The target is the bacterial divalent-cation tolerance protein CutA: MTGINIVLTTCPSTEVAESIARKLVDEKLAACVNIISSVQSIYKWKGEVCAESECLLLIKTSVDRTEELKRMICEIHPYELPEVVVLNSTDGLKEYFEWVNNSVKREV

The starting binder is a nanobody, numbered sequentially along its chain: QVQLQESGGGLEQAGDSLRLSCAASGLTGGIKGVGWFRQAPGKEREFVAYILLFIDYRYYTNSVKGRFTISRDNAKNTVYLQMNSLKPEDTAVYYCARIRLRRPGEKEESADYWGQGTQVTVSS

In silico complex, binder last:
């Protein structure tokens, strides 16, 4: 409906997060990336509960660029199995969504 | 199978420069990062620098920052360590390895596919 998705991924540090974010914006696969620099990731691995500090990226893109964006994240992300989760937007400020859509258009 | 091979070591004087090469062969599609490490006689192997191959990110240990530069040749599957302003404390066997950034809780080794090493000796 809005034509805009938010894509979530986590990475090990602010410096890596900035490098990923810059790449995605430069490739016109994201209009904007928010970096949340101190999230606790709690999960079970091989029978142990782990708690680690990571960075969360909130990536704004269009629906039609999302598949290419997911492929790029998997290629450039330093983890072998990165978290990549897509959230469809249902409503928001129309002018902001128009800006996002225009920012990720191919070719021009 | 990925194989990494170091080359370019030698004997240098303090203040000189030297460039090491880490050539990758075999199936390289799973390599997202390459790092350099060094081991001085009687000491533990220590990290020097790494490069992430797809996001143009480089990281250096403090003792080499500003003197060493890690880079890659996109066409040759080769990573370089340019070592400028060499000091006697840079004397070590230098190794390259694949770097995998893992979540800390995964407890798997972050470096593997170690090369055989190349000796760098810096005299005063």
């Amino acid at each position: 409906m809005t034509g805009i998705n938010i894509v979530l991924t986590t990475c090990p540090s602010t410096e890596v997060a900035e490098s990923i974010a810059r790449k995605l914006v430069d490739e016109k696969l994201a209009a904007c990336v928010n970096i949340i620099s101190s999230v606790q990731s709690i999960y079970k691995w091989k029978g142990e509960v782990c708690a680690e500090s990571e960075c969360l990226l909130l990536i704004k893109t269009s629906v039609d660029r999302t598949e290419e964006l997911k492929r790029m994240i998997c290629e450039i992300h330093p983890y072998e199995l990165p978290e990549v989760v897509v959230l469809n937007s249902t409503d928001g400020l129309k002018e902001y969504f128009e800006w996002v859509n225009n920012s990720v258009k191919r070719e021009v | 199978q990925v194989q990494l091979q170091e080359s370019g070591g030698g004997l240098e004087q303090a203040g000189d420069s030297l460039r090491l090469s880490c050539a990758a062969s075999g199936l390289t599609g799973g390599i997202k990062g390459v790092g350099w490490f060094r081991q001085a006689p009687g000491k533990e192997r220590e990290f020097v620098a790494y490069i992430l191959l797809f996001i143009d990110y480089r990281y250096y240990t403090n003792s080499v920052k500003g003197r060493f530069t890690i880079s890659r040749d996109n066409a040759k599957n080769t990573v370089y360590l340019q070592m400028n302003s060499l000091k006697p404390e840079d004397t070590a066997v230098y190794y390259c390895a694949r770097i995998r950034l893992r979540r800390p809780g995964e407890k798997e080794e972050s470096a593997d596919y170690w090369g055989q090493g190349t000796q760098v000796t810096v005299s005063s």

All structures and binding outcomes here are computed, and none has been checked by experiment.

The first trial makes F54H in the binder's CDR2 and E106M in CDR3. The starting design has no dependable placement on the target, so neither original residue has known partners. Predicted affinity is essentially unchanged. The variant cannot be placed either, and the starting design remains the current lead.

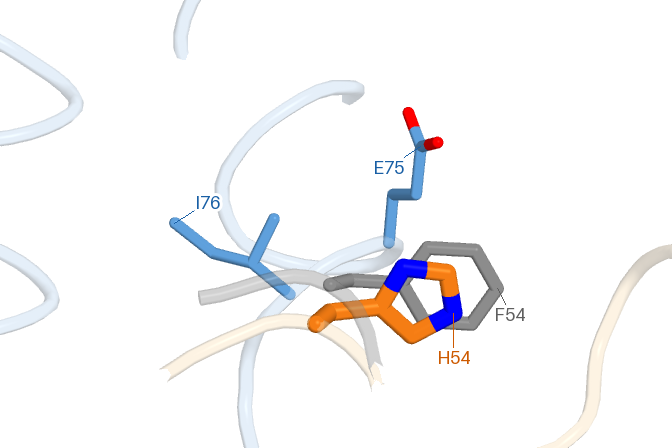
F54H is shown with target E75 and I76, with the old side chain gray, the new one orange and target residues blue. Each close-up shows one of several predicted models, with close polar atoms joined by dashes; the text counts only contacts that most of the models share.

The second trial combines K32R in CDR1 with I55E in CDR2, again at residues without assignable contacts. The pair is computed to be unfavorable. With the placement still uncertain, no contacts explain why, and both substitutions are dropped.

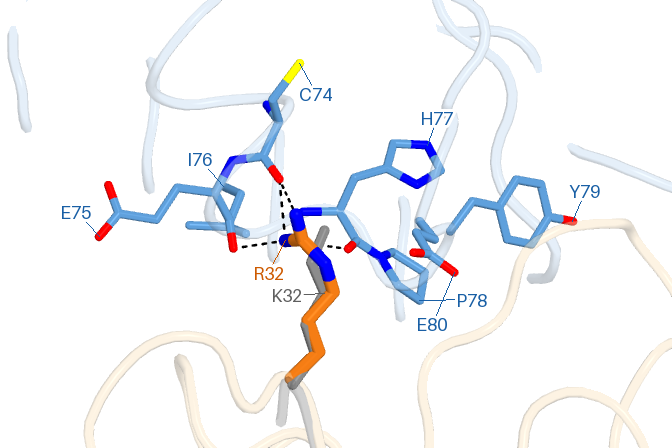
K32R is shown with target residues C74 through E80.

The third trial makes L52F and I55V, both at CDR2 residues whose partners are unknown. Predicted affinity rises sharply, and this becomes the current lead. The binder now has a definite position, with F52 against target P78 and V55 among target V16, S19, I76 and P78. An aromatic ring and a compact branched side chain plausibly suit this largely nonpolar patch, though their contributions cannot be separated.

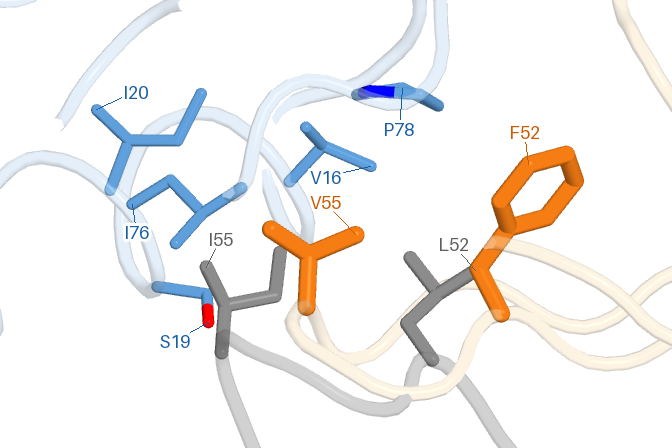
I55V and L52F are shown with target V16, S19, I20, I76 and P78.

P104G, in the fourth trial, removes a CDR3 proline that rests against target E52, E54 and Y79. The predicted effect is neutral, so the lead stays. Glycine only grazes target Y43 and E52, while binder R103 leaves target W45 for Y79 and forms a salt bridge with E83. This rearrangement may offset the lost packing.

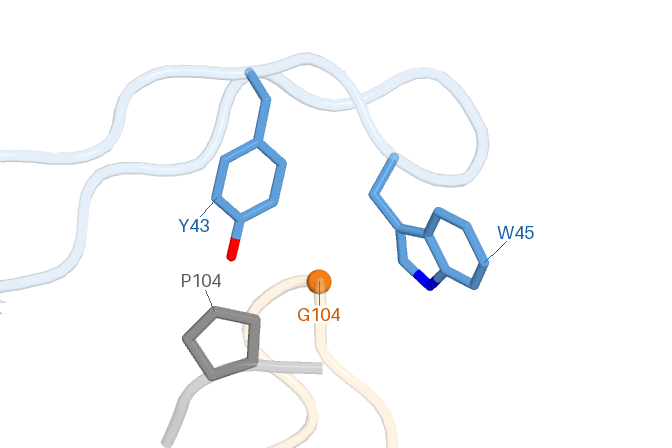
P104G is shown with target Y43 and W45, with the old binder laid onto the new pose.

The fifth trial, F52I, replaces the binder's ring against target P78. The variant is predicted to bind much worse. Isoleucine still reaches P78, and binder F54 gains target E75, but binder Y57 loses target P12 and P78, and binder P104 loses target E52. In this setting, the flat ring probably supports neighboring contacts better than a branched chain does.

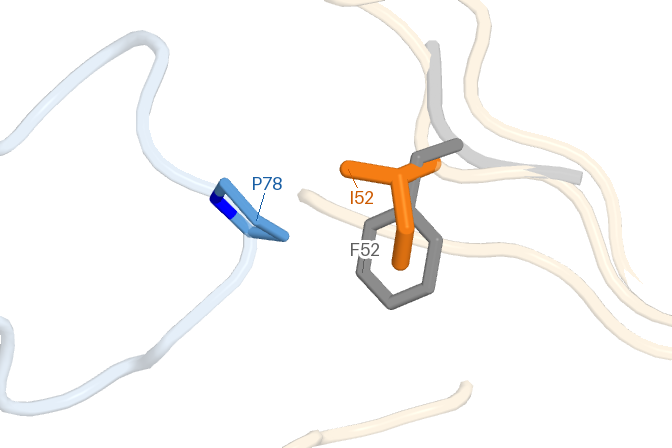
F52I is shown with target P78.

The sixth trial pairs V55Y with L101F. Binder V55 sits among target V16, S19, I76 and P78, while L101 touches target Y79 and makes a backbone-to-backbone hydrogen bond with E80. Predicted affinity falls steeply, and the binder loses its defined position. Tyrosine may be too bulky for the valine's site, although either substitution could be responsible.

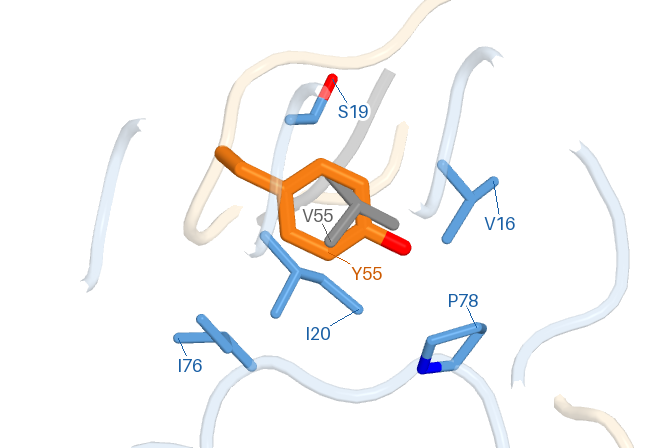
V55Y is shown with target V16, S19, I20, I76 and P78.

In the seventh trial, R103P and P104G alter adjacent CDR3 residues, the arginine lying against target W45 and the proline against E52, E54 and Y79. The predicted effect is strongly negative, with no reliable placement. Since P104G alone is neutral, suspicion falls on R103P, which removes a positive charge and constrains the backbone.

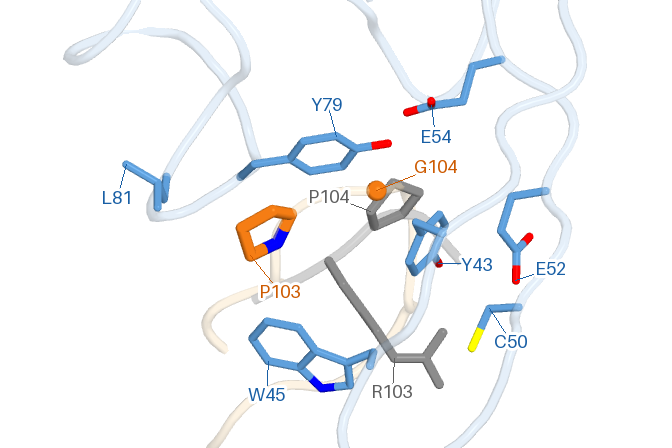
R103P and P104G are shown with target Y43, W45, E52, E54 and Y79.

The eighth trial makes K32S and P104V. Binder K32 hydrogen-bonds to the backbone of target C74, H77 and Y79, and P104 meets target E52, E54 and Y79. This variant is predicted to bind far worse and cannot be positioned with confidence. Serine is probably too short to replace the lysine's bonds, but the valine may also contribute.

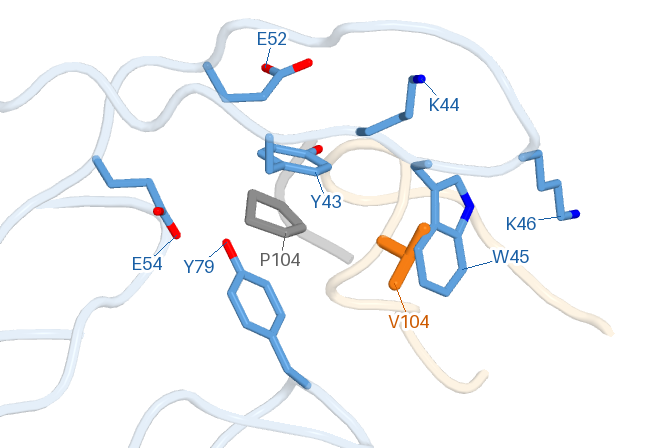
P104V is shown with target Y43, W45, E52, E54 and Y79, with the variant laid onto the earlier design's pose.

The ninth trial introduces D56G and Y57R in CDR2. The backbone of binder D56 hydrogen-bonds to target S19, and Y57 covers target P12, V16 and P78. The pair is computed to be highly unfavorable, leaving the placement uncertain. Likely causes are a looser backbone, a charge on a nonpolar surface, or both.

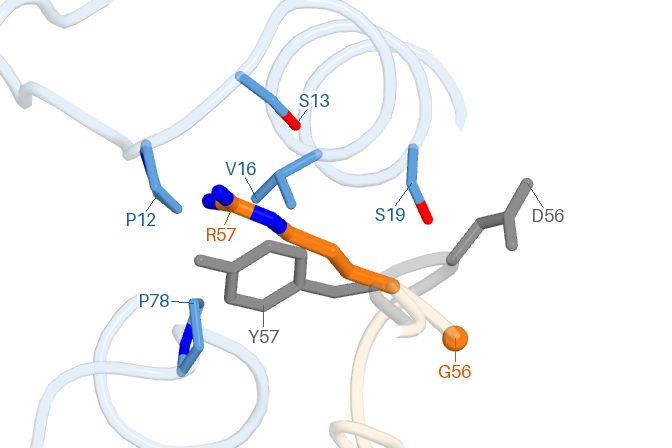
Y57R and D56G are shown with target P12, S13, V16, S19 and P78, with the variant laid onto the earlier design's pose.

The tenth trial, E108N, changes a CDR3 residue with no lasting target contact. Predicted affinity rises, and the variant becomes the current lead. Asparagine finds no steady partner either, and binder R102 moves near the like-charged target K46, so the contacts do not explain the gain. Removing a negative charge might help beside this glutamate-rich surface.

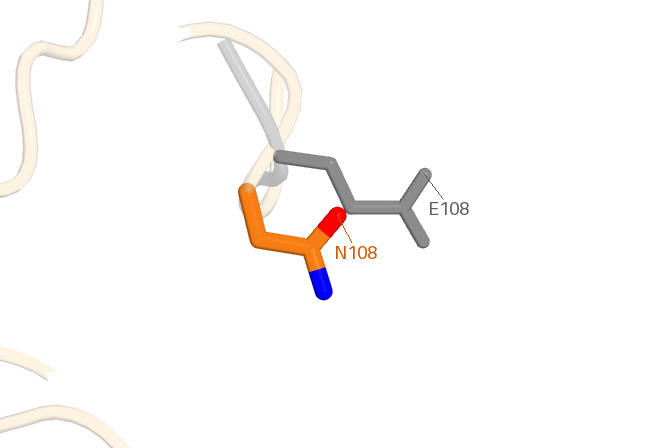
E108N is shown with no target residue close enough to draw.

The eleventh trial combines F52L, at the ring touching target P78, with G105S, at a CDR3 glycine that brushes target E52. The predicted effect is large and negative. Serine hydrogen-bonds to target E52, and binder R103 forms a salt bridge with target E54. Leucine still meets P78, but binder V55 and Y57 both lose it. The resemblance to F52I suggests weakened CDR2 packing, though the serine's role is unresolved.

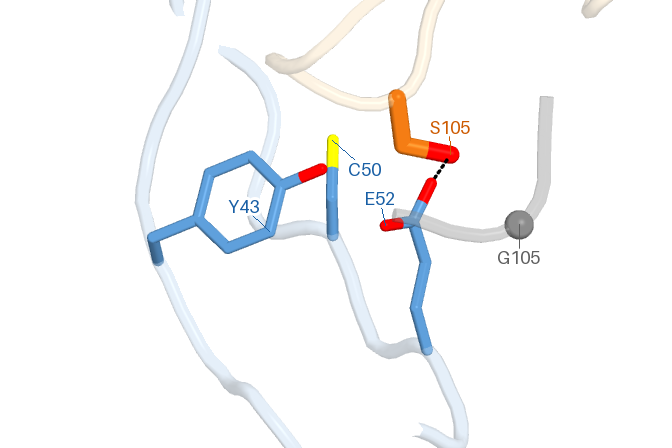
G105S is shown with target Y43, C50 and E52, with the old binder laid onto the new pose.

The twelfth trial makes D56P and P104G. Binder D56 bonds through its backbone to target S19, while P104 now touches target Y43, E52, E54 and Y79, with a backbone hydrogen bond to Y43. The variant is predicted to bind better and becomes the current lead. P56 lies against target E15 and S19, and G104 skims P12 and Y79. Binder R102 gains a hydrogen bond to target Y43, and R103 a salt bridge with target E52, although R100 loses its bridge to target E80. Proline may stiffen CDR2 while glycine lets CDR3 resettle. P104G was neutral in an earlier lead, so D56P or the combination probably matters.

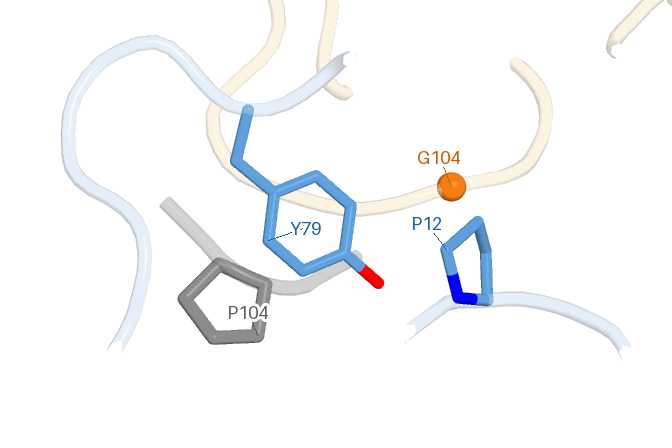
P104G is shown with target P12 and Y79, with the old binder laid onto the new pose.

In the thirteenth trial, F52S removes the ring against target P78, and E109F changes a CDR3 residue without a steady partner. Predicted affinity falls a long way. Serine scarcely reaches P78, and F109 makes no lasting contact. Binder V55 loses target I20, R102 loses its bond to target Y43, and R103 no longer rests on target E52. Either substitution could underlie these shifts.

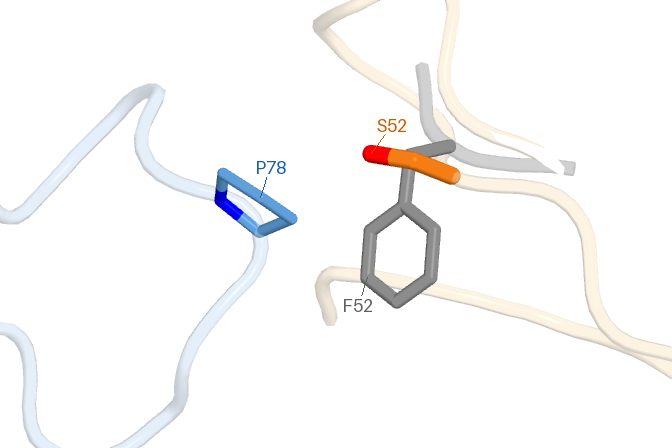
F52S is shown with target P78.

The fourteenth trial pairs F52S, again at the P78 contact, with R102Y. Binder R102 hydrogen-bonds to target Y43 and leans on W45. Predicted affinity holds about level, and the lead is retained. Serine again only brushes P78, but Y102 spreads across target W45, E80 and L81. Binder R103 trades target E52 for bonds to T10 and E83, and N108 hydrogen-bonds to target W45. These CDR3 contacts may compensate, so F52 is not indispensable in every setting.

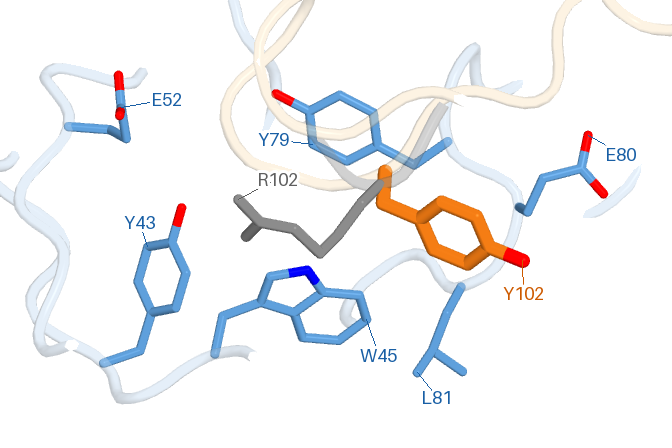
R102Y is shown with target Y43, W45, E52, Y79, E80 and L81.

The fifteenth trial makes F52G and L101F, at the binder's contact with target P78 and its backbone bond to target E80. Together they are computed to be very unfavorable. F101 keeps the backbone bond, but G52 has no steady contact, and binder V55 loses target I20. Binder R103 shifts much as in the preceding trial, so that shift alone seems insufficient to replace the missing ring.

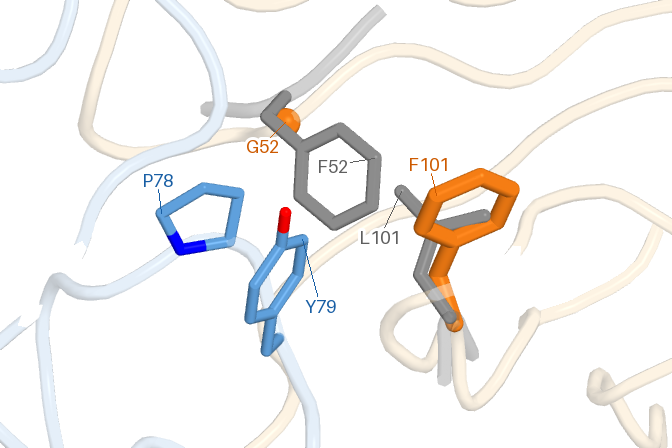
L101F and F52G are shown with target P78 and Y79.

The sixteenth trial introduces R102I and R103S. Binder R102 engages target Y43 and W45, while R103 lies against Y43, E52 and Y79 and forms salt bridges with E52 and E54. The variant is predicted to bind much worse. I102 touches target W45 and E80 and makes a backbone bond with L81, but S103 only grazes Y79 and L81. Because tyrosine was tolerated at 102 alongside F52S, losing the salt bridges from 103 is the likelier cause.

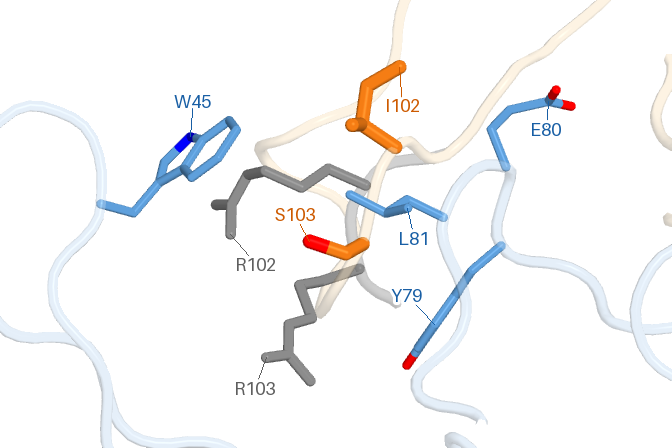
R103S and R102I are shown with target W45, Y79, E80 and L81, with the old binder laid onto the new pose.

The seventeenth trial tests F54H alone, at a binder ring that rests against target I76. The predicted effect is negative. Histidine keeps that contact, but binder R103 loses its packing and salt bridge with target E52. The more polar ring may suit isoleucine less well, a preference the unplaced design of the first trial could not reveal.

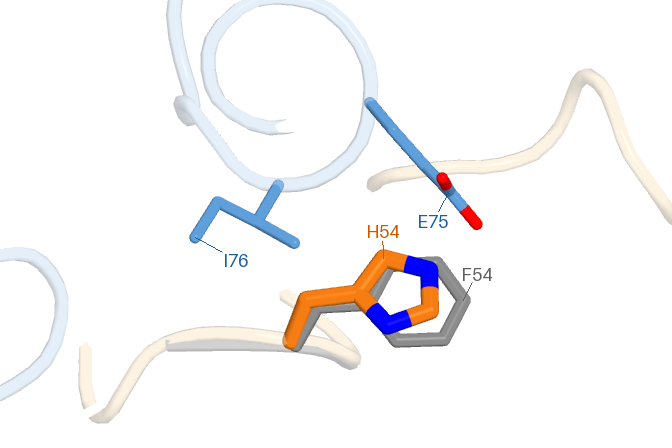
F54H is shown with target E75 and I76.

The best design comes from the twelfth trial and carries L52F, I55V, D56P, P104G and E108N. It has a confidently modelled interface and is predicted to bind far better than the start.

Its sequence is: QVQLQESGGGLEQAGDSLRLSCAASGLTGGIKGVGWFRQAPGKEREFVAYIFLFVPYRYYTNSVKGRFTISRDNAKNTVYLQMNSLKPEDTAVYYCARIRLRRGGEKNESADYWGQGTQVTVSS

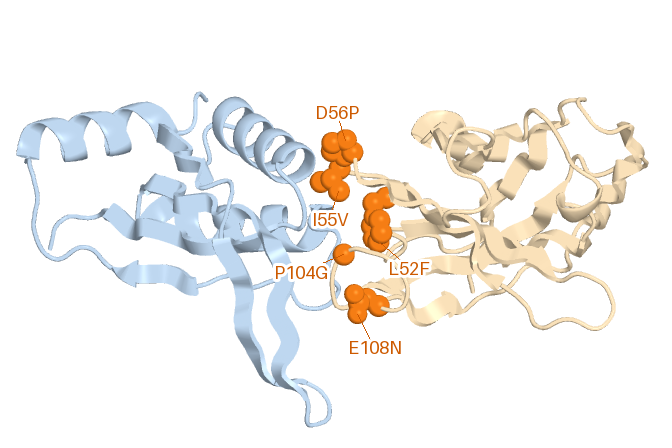
The final complex is shown with the target pale blue, the binder pale orange and side chains that differ from the start as orange spheres.

The predictions favor a nonpolar CDR2 surface over target P12, V16, I20, I76 and P78. That means phenylalanine at binder positions 52 and 54, compact valine at 55 and tyrosine at 57, with proline at 56 beside target E15 and S19. Binder K32 supplies the reach to hydrogen-bond with the backbone of target C74, H77 and Y79.

In CDR3, the predictions favor a backbone bond from 101 to target E80, a large side chain at 102 against target W45, and arginine at 103 facing target E52 and E54. Glycine fits at 104, and asparagine is preferred to glutamate at 108. The predictions argue against histidine at 54 and against shrinking 52 without compensation elsewhere. On the weaker evidence of paired substitutions, they also discourage bulk or charge at 55, charge at 57, a short side chain at 32 and removal of the arginine at 103.